Researcher: The target is a bacterial growth inhibitor.

Target sequence: MLSIFEHGDVVYLNFDPSHRHEPAGWHYAVVISPFRVNNMTALTLVAPITSSDNGFPLHVRIADGNPIAGFVQVEGLRSLDLGWHESHGVLRHIGALDDDTMERVMGMIAIYTGLDQT

Starting minibinder: MLKFSEEESQKLNSAMIMQATGLSTPEQKQKALDDLDEIERYQAEELGDEEAAESFRDVRERLEEAN

Predicted complex (target, then binder):
């Protein structure tokens, strides 16, 4: 049975497991798009999470009380077939971010979209 | 695992962002739909990669339905 990945879910996955001579980087990421299981394949939009507070303008701090601490990197948005990662053992479910943090993430994404359009 | 070029990834992400936020002009949405259709055809017709082509088609159809 395929897992359902919902808006705000936090996963720990290996973004590129097939091309490493060294241990591939495992990354925390948050699910942005809803996943609707109706068809054979669906891509899920995710944003990486970093522990580094480097002051980058598109980073969104994860509020206290969430299952993970860190910063959501809106500039790192990417679309992945998370069902593939899960079925190949390169994804783990961690928890979910609270609604306040997700609201701030979605606000930053709207800003990012405007910057890409200019 | 499905892998996309940088350009394909950017176009895919734009469409996925439009779905998640609901933010686009009709012109921006139509361009995103056209871009995804072009990539779908390339994947199927030039590369013979039906799995990748279906993924792009799925995203395009989801974006069309968002309005």
């Amino acid at each position: 049975m395929l897992s359902i990945f919902e808006h705000g879910d936090v996963v720990y996955l290996n973004f590129d497991p097939s091309h490493r001579h060294e241990p591939a980087g495992w990354h925390y990421a948050v699910v942005i798009s809803p996943f609707r299981v109706n068809n054979m394949t669906a891509l899920t939009l995710v944003a990486p999470i970093t522990s580094s507070d480097n002051g980058f303008p598109l980073h969104v701090r994860i509020a206290d009380g969430n299952p993970i601490a860190g910063f959501v990197q809106v500039e790192g948005l990417r679309s992945l077939d998370l069902g593939w990662h899960e079925s190949h053992g390169v994804l783990r479910h961690i928890g979910a971010l609270d609604d306040d943090t997700m609201e701030r993430v979605m606000g930053m994404i709207a800003i990012y979209t405007g910057l890409d359009q200019t | 695992m499905l892998k996309f070029s940088e350009e394909e990834s950017q176009k895919l992400n734009s469409a996925m962002i439009m779905q998640a936020t609901g933010l686009s002009t009709p012109e921006q949405k139509q361009k995103a739909l056209d871009d995804l259709d072009e990539i779908e055809r390339y994947q199927a017709e030039e590369l013979g990669d039906e799995e990748a082509a279906e993924s792009f088609r799925d995203v395009r159809e989801r974006l069309e339905e968002a309005n």

Modeller: All structures and binding outcomes here are predictions, with no measurements behind them.

Researcher: The first step is Q19I, in binder helix 1, where the glutamine has no steady target contact. What happens?

Modeller: Predicted affinity increases, and this becomes the working design. I19 has no steady contact either, but the binder shifts. Its I17, A20 and T21 now meet target L45, V37 and M106 respectively, while its M1 leaves target P17 and its L12 leaves target L43. The benefit may come from this reseating of the helix.

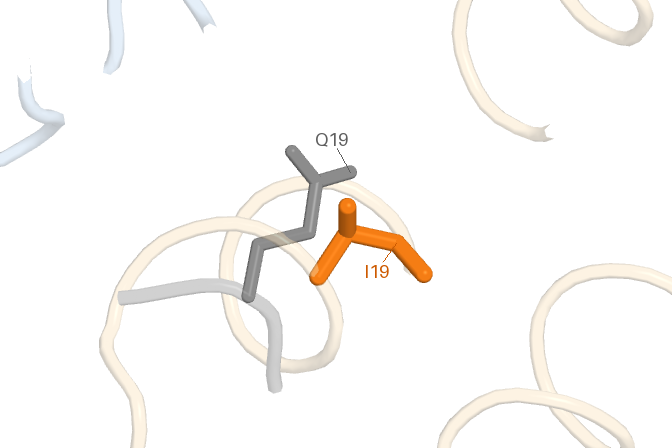
Q19I, with the old side chain gray and the new one orange; target residues, blue in other close-ups, are too distant to appear. Throughout, dashed lines are the polar contacts of just the one model drawn; the description keeps to bonds found in a majority of the models.

Researcher: Binder M16, in helix 1, lies against target V37, L43, T44 and L45. What about M16W?

Modeller: It is a far poorer predicted binder, so M16 stays. No reliable binding arrangement emerges. A flexible methionine can probably follow this largely nonpolar surface where a bulky, rigid indole cannot.

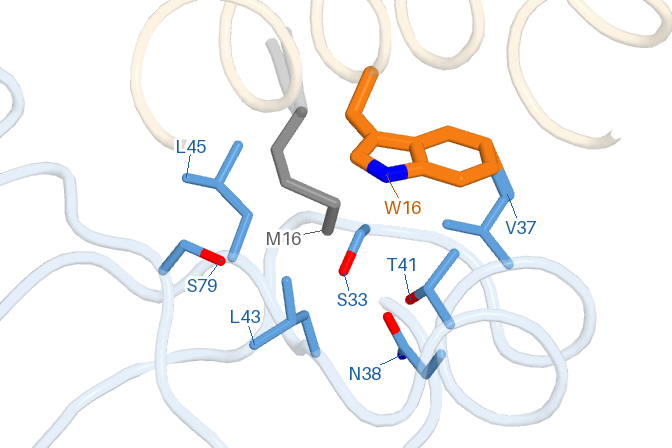
M16W among target V37, N38, T41, L43 and L45.

Researcher: In binder helix 3, R62 rests on target T41. How does R62I fare?

Modeller: The change is predicted to be beneficial and is kept. I62 packs against target V37, plausibly a good hydrophobic match. Elsewhere, binder M1 regains target P17 and binder L12 meets target L43 and S79, though binder M18 loses target L115 and binder A20 loses target S33 and V37.

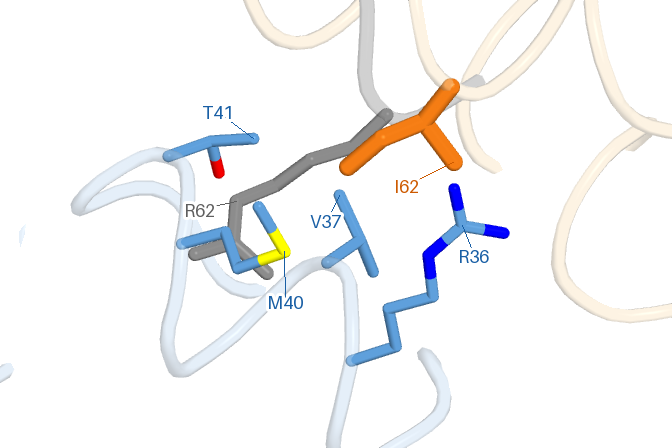
R62I near target R36, V37, M40 and T41, with the old binder overlaid on the new pose.

Researcher: K3G alters a binder loop lysine that only grazes target D16. What follows?

Modeller: Predicted affinity decreases, so K3 remains. Glycine makes no lasting contact, and binder M1 loses target P17. Added backbone flexibility, or the loss of a positive charge near the aspartate, could be responsible.

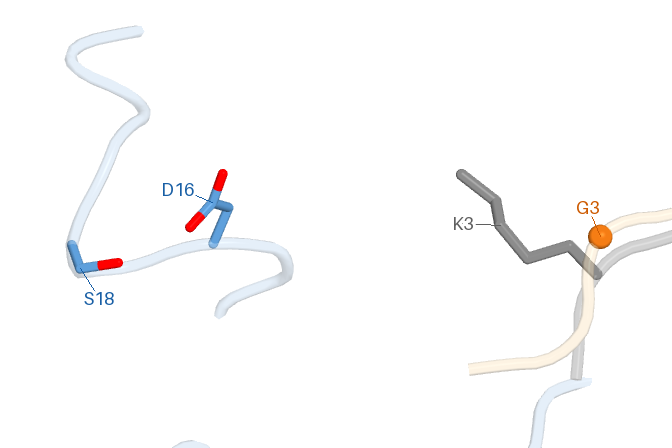
K3G beside target D16 and S18.

Researcher: Binder N13, in helix 1, hydrogen-bonds to the backbone of target L77 and S79 and to the S79 side chain, and leans on target R78. What does N13L do?

Modeller: It is predicted to be strongly deleterious and is dropped. The binder cannot be placed with confidence. Leucine is similar in size, but its side chain forms no hydrogen bonds, which likely leaves the target strand's polar groups without partners.

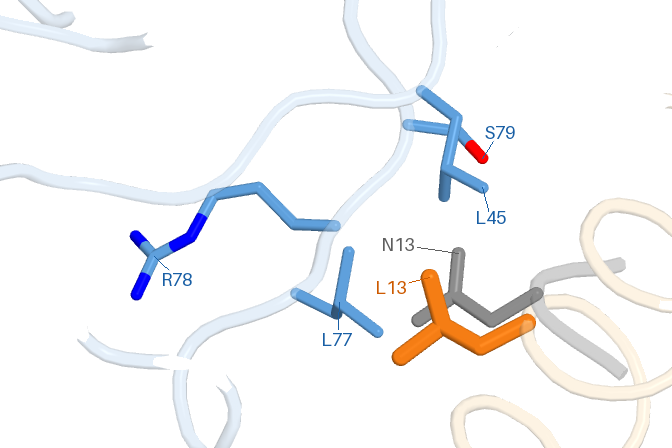
N13L with target L45, L77, R78 and S79.

Researcher: Back in helix 3, binder I62 touches target V37. And I62D?

Modeller: That gives a poorer predicted binder, so I62 stays. Aspartate still touches target V37 and adds a salt bridge to target R36. Presumably the ion pair does not repay the cost of putting a charge against a nonpolar side chain.

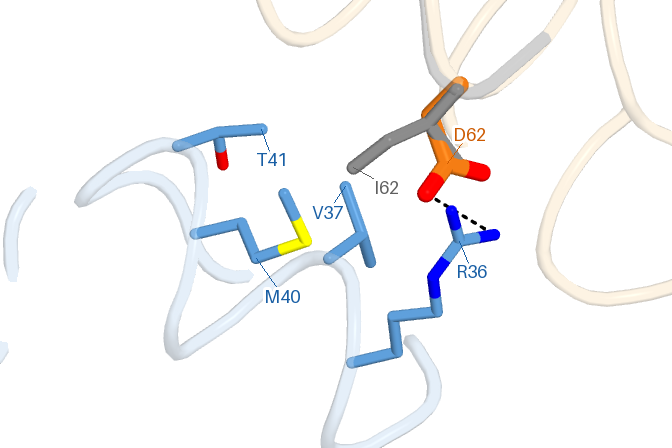
I62D alongside target R36, V37, M40 and T41.

Researcher: M1, in the binder's opening loop, contacts target P17 and W84. How about M1V?

Modeller: Predicted affinity decreases, and methionine is retained. Valine keeps target W84 but misses P17, perhaps because its short, branched side chain has less reach.

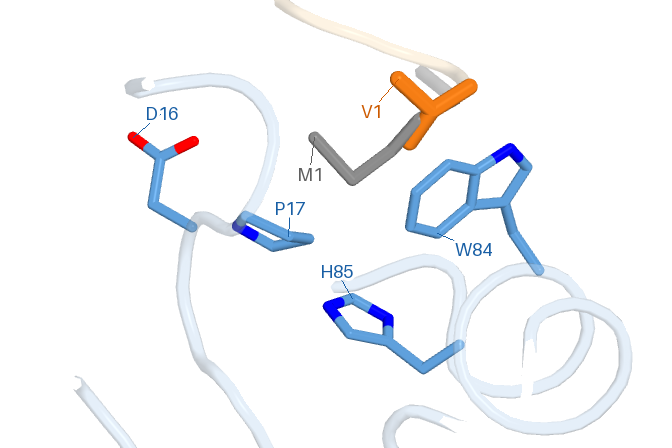
M1V near target D16, P17, W84 and H85.

Researcher: N13D replaces the binder asparagine that bonds to target L77 and S79 and lies against R78. What is the result?

Modeller: It is predicted to be about neutral, and the working design keeps N13. Aspartate loses the bond to target L77 but preserves the R78 contact and the bonds to the backbone and side chain of S79. A small hydrogen-bond acceptor seems sufficient, possibly helped by the nearby arginine's charge.

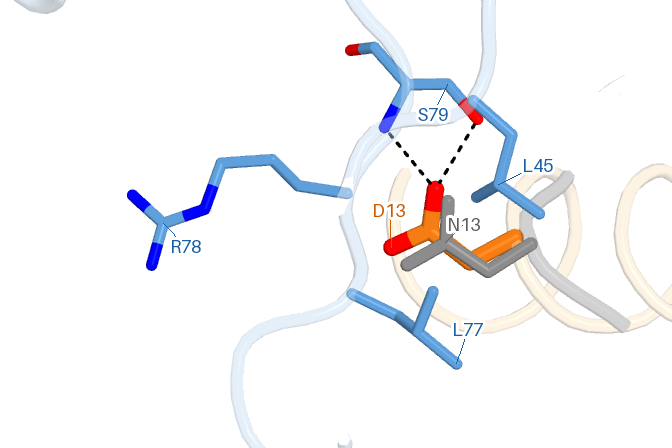
N13D facing target L45, L77, R78 and S79.

Researcher: Now F4L, A20L and S55Q together. Binder loop residue F4 touches target L43, and A20 in helix 1 touches target I32. S55 in helix 3 contacts target L43 and bonds to the target T41 backbone.

Modeller: Predicted affinity decreases sharply, and none is kept. There is no dependable pose. Leucine at 20 might crowd the target, or the other changes might weaken existing contacts, but their effects cannot be separated.

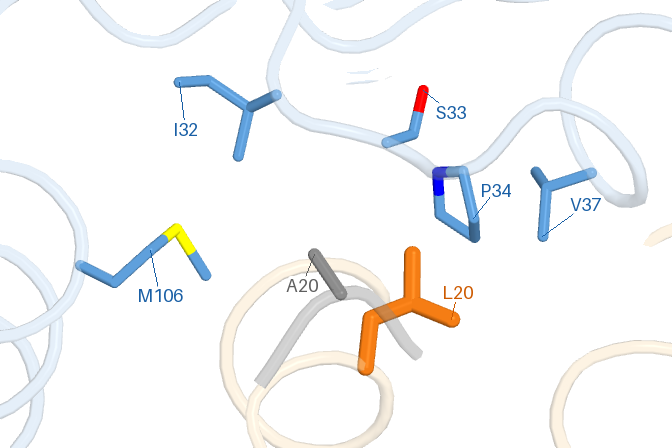
A20L amid target I32, S33, P34, V37 and M106.

Researcher: What if binder N13, with its hydrogen bonds to target L77 and S79, undergoes N13I?

Modeller: The variant is a much poorer predicted binder and is set aside. As with leucine, no convincing complex forms. Since aspartate is tolerated, lost hydrogen bonding is the likely common cause.

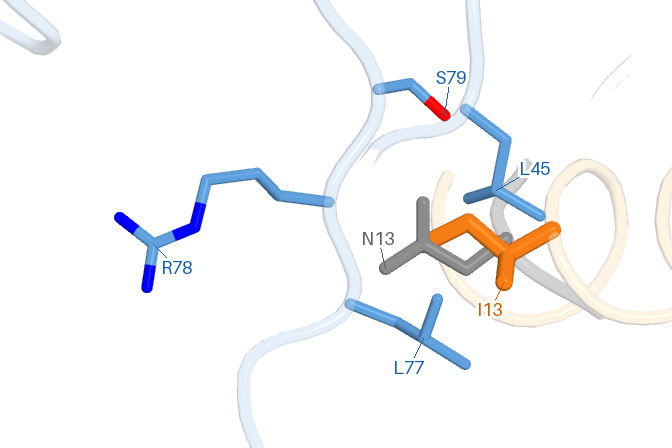
N13I next to target L45, L77, R78 and S79.

Researcher: One helical turn along, binder I17 sits against target L77 and T113. How does I17S do?

Modeller: It is predicted to be highly deleterious, so I17 stays. The binder's placement becomes uncertain. Small, polar serine probably cannot cover the surface that isoleucine buries.

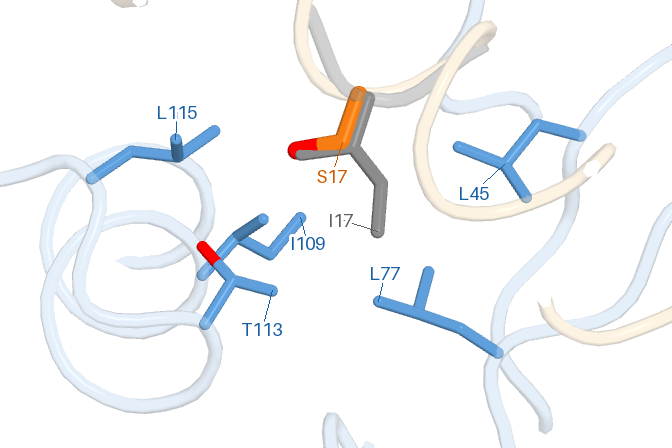
I17S overlaid on the earlier design's pose, with target L45, L77, I109, T113 and L115.

Researcher: Binder F56, in helix 3, has no persistent target contact. What comes of F56I?

Modeller: It is a better predicted binder and becomes the working design. I56 also lacks a steady contact, but binder L2 now packs against target L43 and bonds through its backbone to target D81, while binder M1 loses target P17. The effect looks indirect, perhaps through internal repacking that moves the loop.

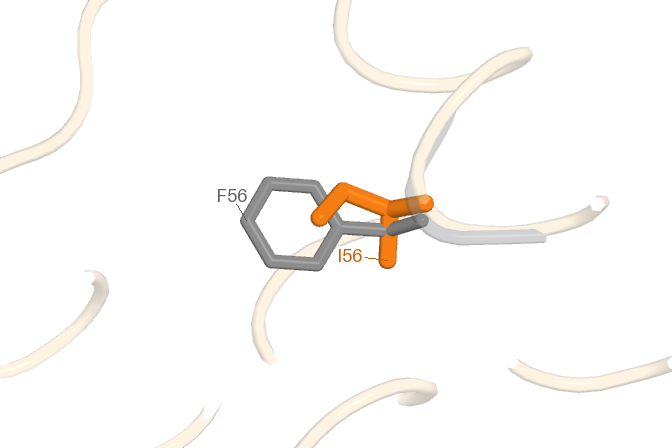
F56I, with no target residue near enough to draw.

Researcher: Consider M1L, L12R and M18G. Binder M1 touches target W84. In helix 1, L12 meets target L43 and S79, and M18 brushes target L115.

Modeller: Together they are predicted to be strongly deleterious and are discarded. No trustworthy pose remains. A charge beside target L43 or a helix-loosening glycine could each do harm, but no single change can be blamed.

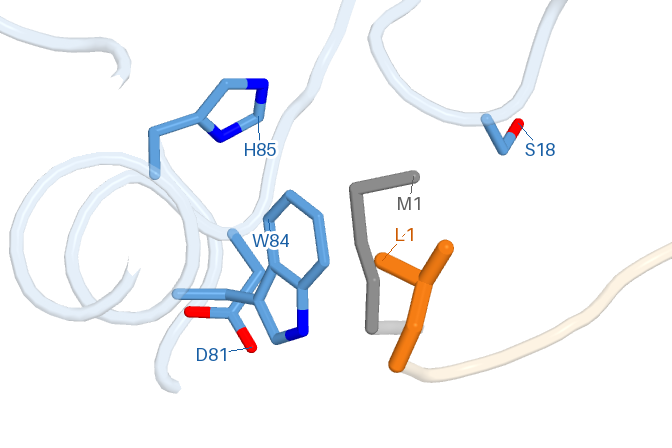
M1L with target S18, D81, W84 and H85.

Researcher: And M1I, D58E and E65R? Binder M1 rests on target W84. In helix 3, D58 touches target T41 and E65 forms a salt bridge with target R36.

Modeller: Predicted affinity decreases greatly, leaving the working design unchanged. Binder I1 and E58 keep those partners, but R65 has none. Binder L2 and S55 lose their hydrogen bonds to target D81 and T41, and binder F4 leaves target L43. Reversing the charge near target R36 is a plausible contributor, though it is not tested alone.

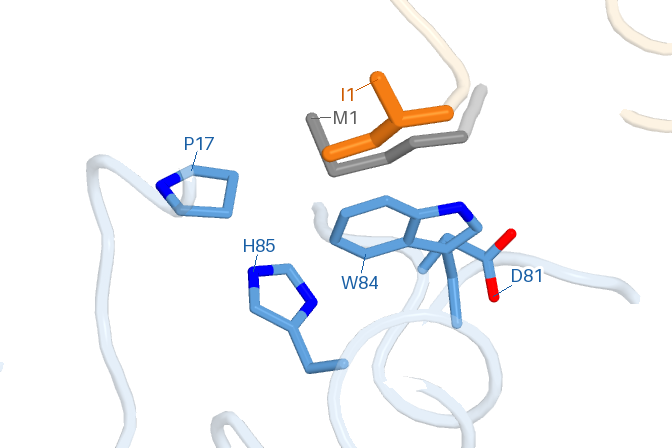
M1I beside target P17, D81, W84 and H85.

Researcher: Binder L12 lies against target L43 and S79. What does L12I do?

Modeller: Predicted affinity is essentially unchanged, and the change is not adopted here. Isoleucine only skims those residues, binder L2 loses target L43, and binder S55 loses its bond to target T41. The contacts do not explain why this costs so little.

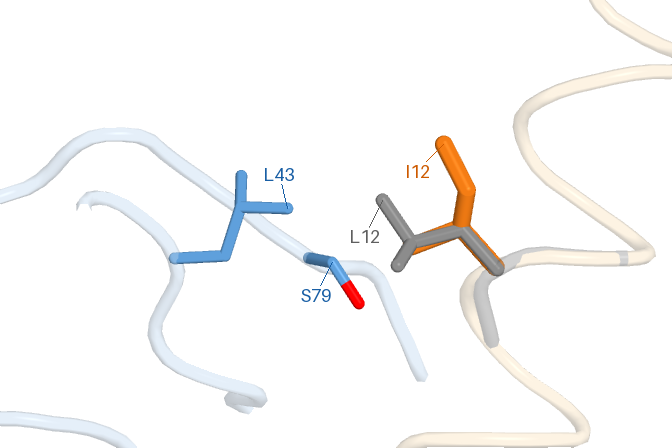
L12I near target L43 and S79.

Researcher: Suppose L12I comes with D58T and V59L. Binder L12 contacts target L43 and S79, while D58 and V59, in helix 3, both touch target T41.

Modeller: The combination is predicted to be beneficial, and all three enter the working design. Binder I12 again makes only light contact. T58 and L59 keep target T41, T58 also reaches target M40, and binder L2 gains target A42. Removing a charge near the methionine may help, but this step cannot divide the credit.

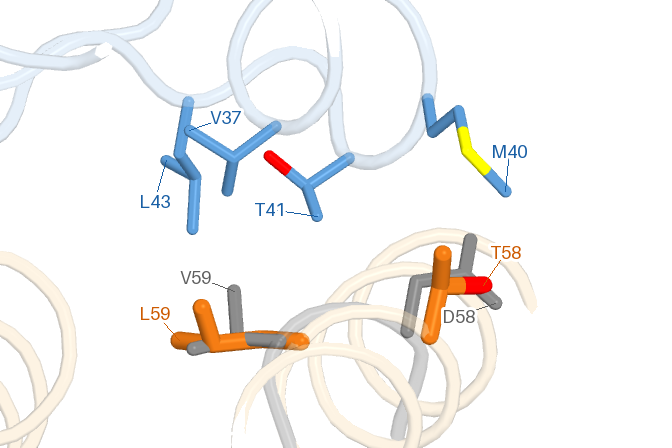
D58T and V59L with target V37, M40, T41 and L43.

Researcher: I12L restores leucine where binder I12 lightly touches target L43 and S79. How does that compare?

Modeller: It is a poorer predicted binder, so I12 stays. Leucine packs against target L43, and binder N13 and M16 gain target L45 and S79 respectively. However, binder L2, M16 and S55 lose their respective links to target L43, T44 and T41, and binder E51 approaches the like-charged target D81. Isoleucine's advantage apparently depends on T58, L59 or both, since the two isomers are about equal without them.

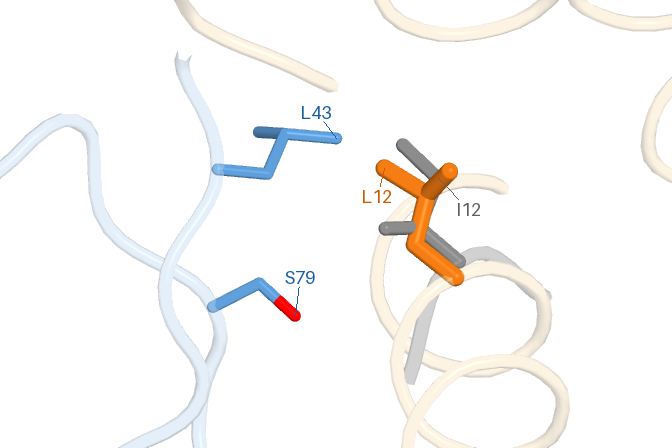
I12L beside target L43 and S79.

Researcher: What about A20S, T21V and L59Y? In binder helix 1, A20 contacts target I32, and T21 grazes target M106, I109 and L115. Binder L59 rests on target T41.

Modeller: Predicted affinity decreases steeply, and none is carried forward. Binder S20 only brushes target I32 and its surroundings, while V21 meets target I109. Binder Y59 packs against target T41 and L43, hydrogen-bonding to the former and to the latter's backbone. Meanwhile binder M16 loses target L43, I19 loses target V37, and S55 loses its bond to target T41. The new contacts may displace more useful ones, though the responsible change is unclear.

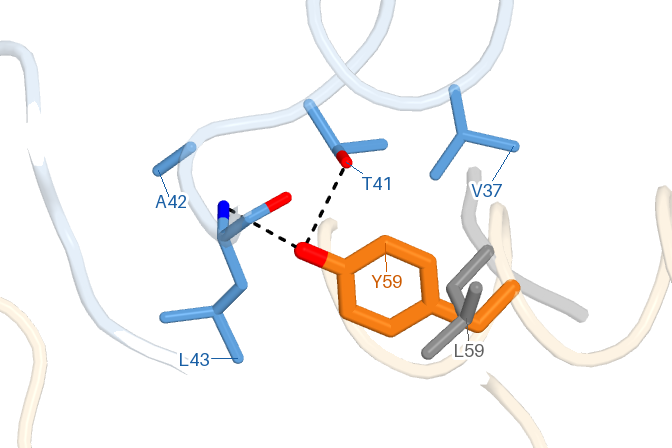
L59Y among target V37, T41, A42 and L43.

Researcher: Which design is best overall?

Modeller: The one carrying L12I, Q19I, F56I, D58T, V59L and R62I. It is a far better predicted binder than the start, with a confidently modelled interface.

Its sequence: MLKFSEEESQKINSAMIMIATGLSTPEQKQKALDDLDEIERYQAEELGDEEAAESIRTLREILEEAN

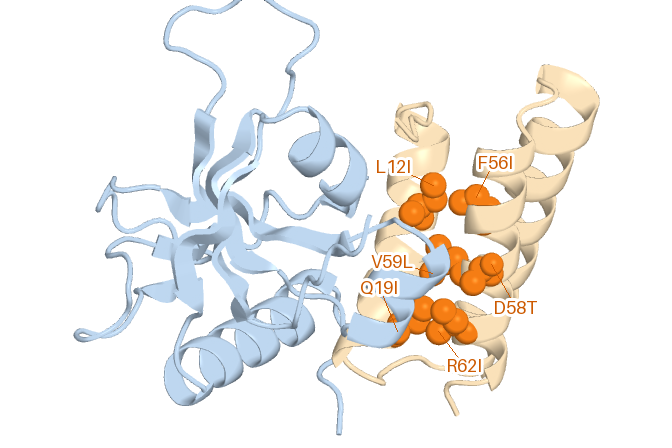
The whole final complex, with the target pale blue, the binder pale orange and side chains that differ from the start as orange spheres.

Researcher: What does this target want from a binder?

Modeller: In helix 1, the predictions favor a small polar anchor beside well-fitted hydrophobic residues. Binder position 13 takes asparagine or aspartate to hydrogen-bond with the target strand at S79. Flexible binder M16 covers target V37 and L43 to L45, and binder I17 covers target L77 and T113. In the best design, binder I19 also meets target P34 and V37, and the small A20 meets target I32.

In helix 3, they favor uncharged side chains facing target V37, M40 and T41: isoleucine at 62, and T58 and L59 as a set with I12. In the binder's opening loop, they prefer methionine over valine against target W84 and lysine over glycine at 3, with L2 and F4 lying on target L43. Isoleucine at binder position 56 appears to help indirectly.

The predictions argue against leucine or isoleucine at 13, tryptophan at 16, serine at 17 and aspartate at 62, and less certainly against a positive charge facing target R36. They favor preserving the anchor and the nonpolar packing over adding salt bridges or hydrogen bonds at their expense.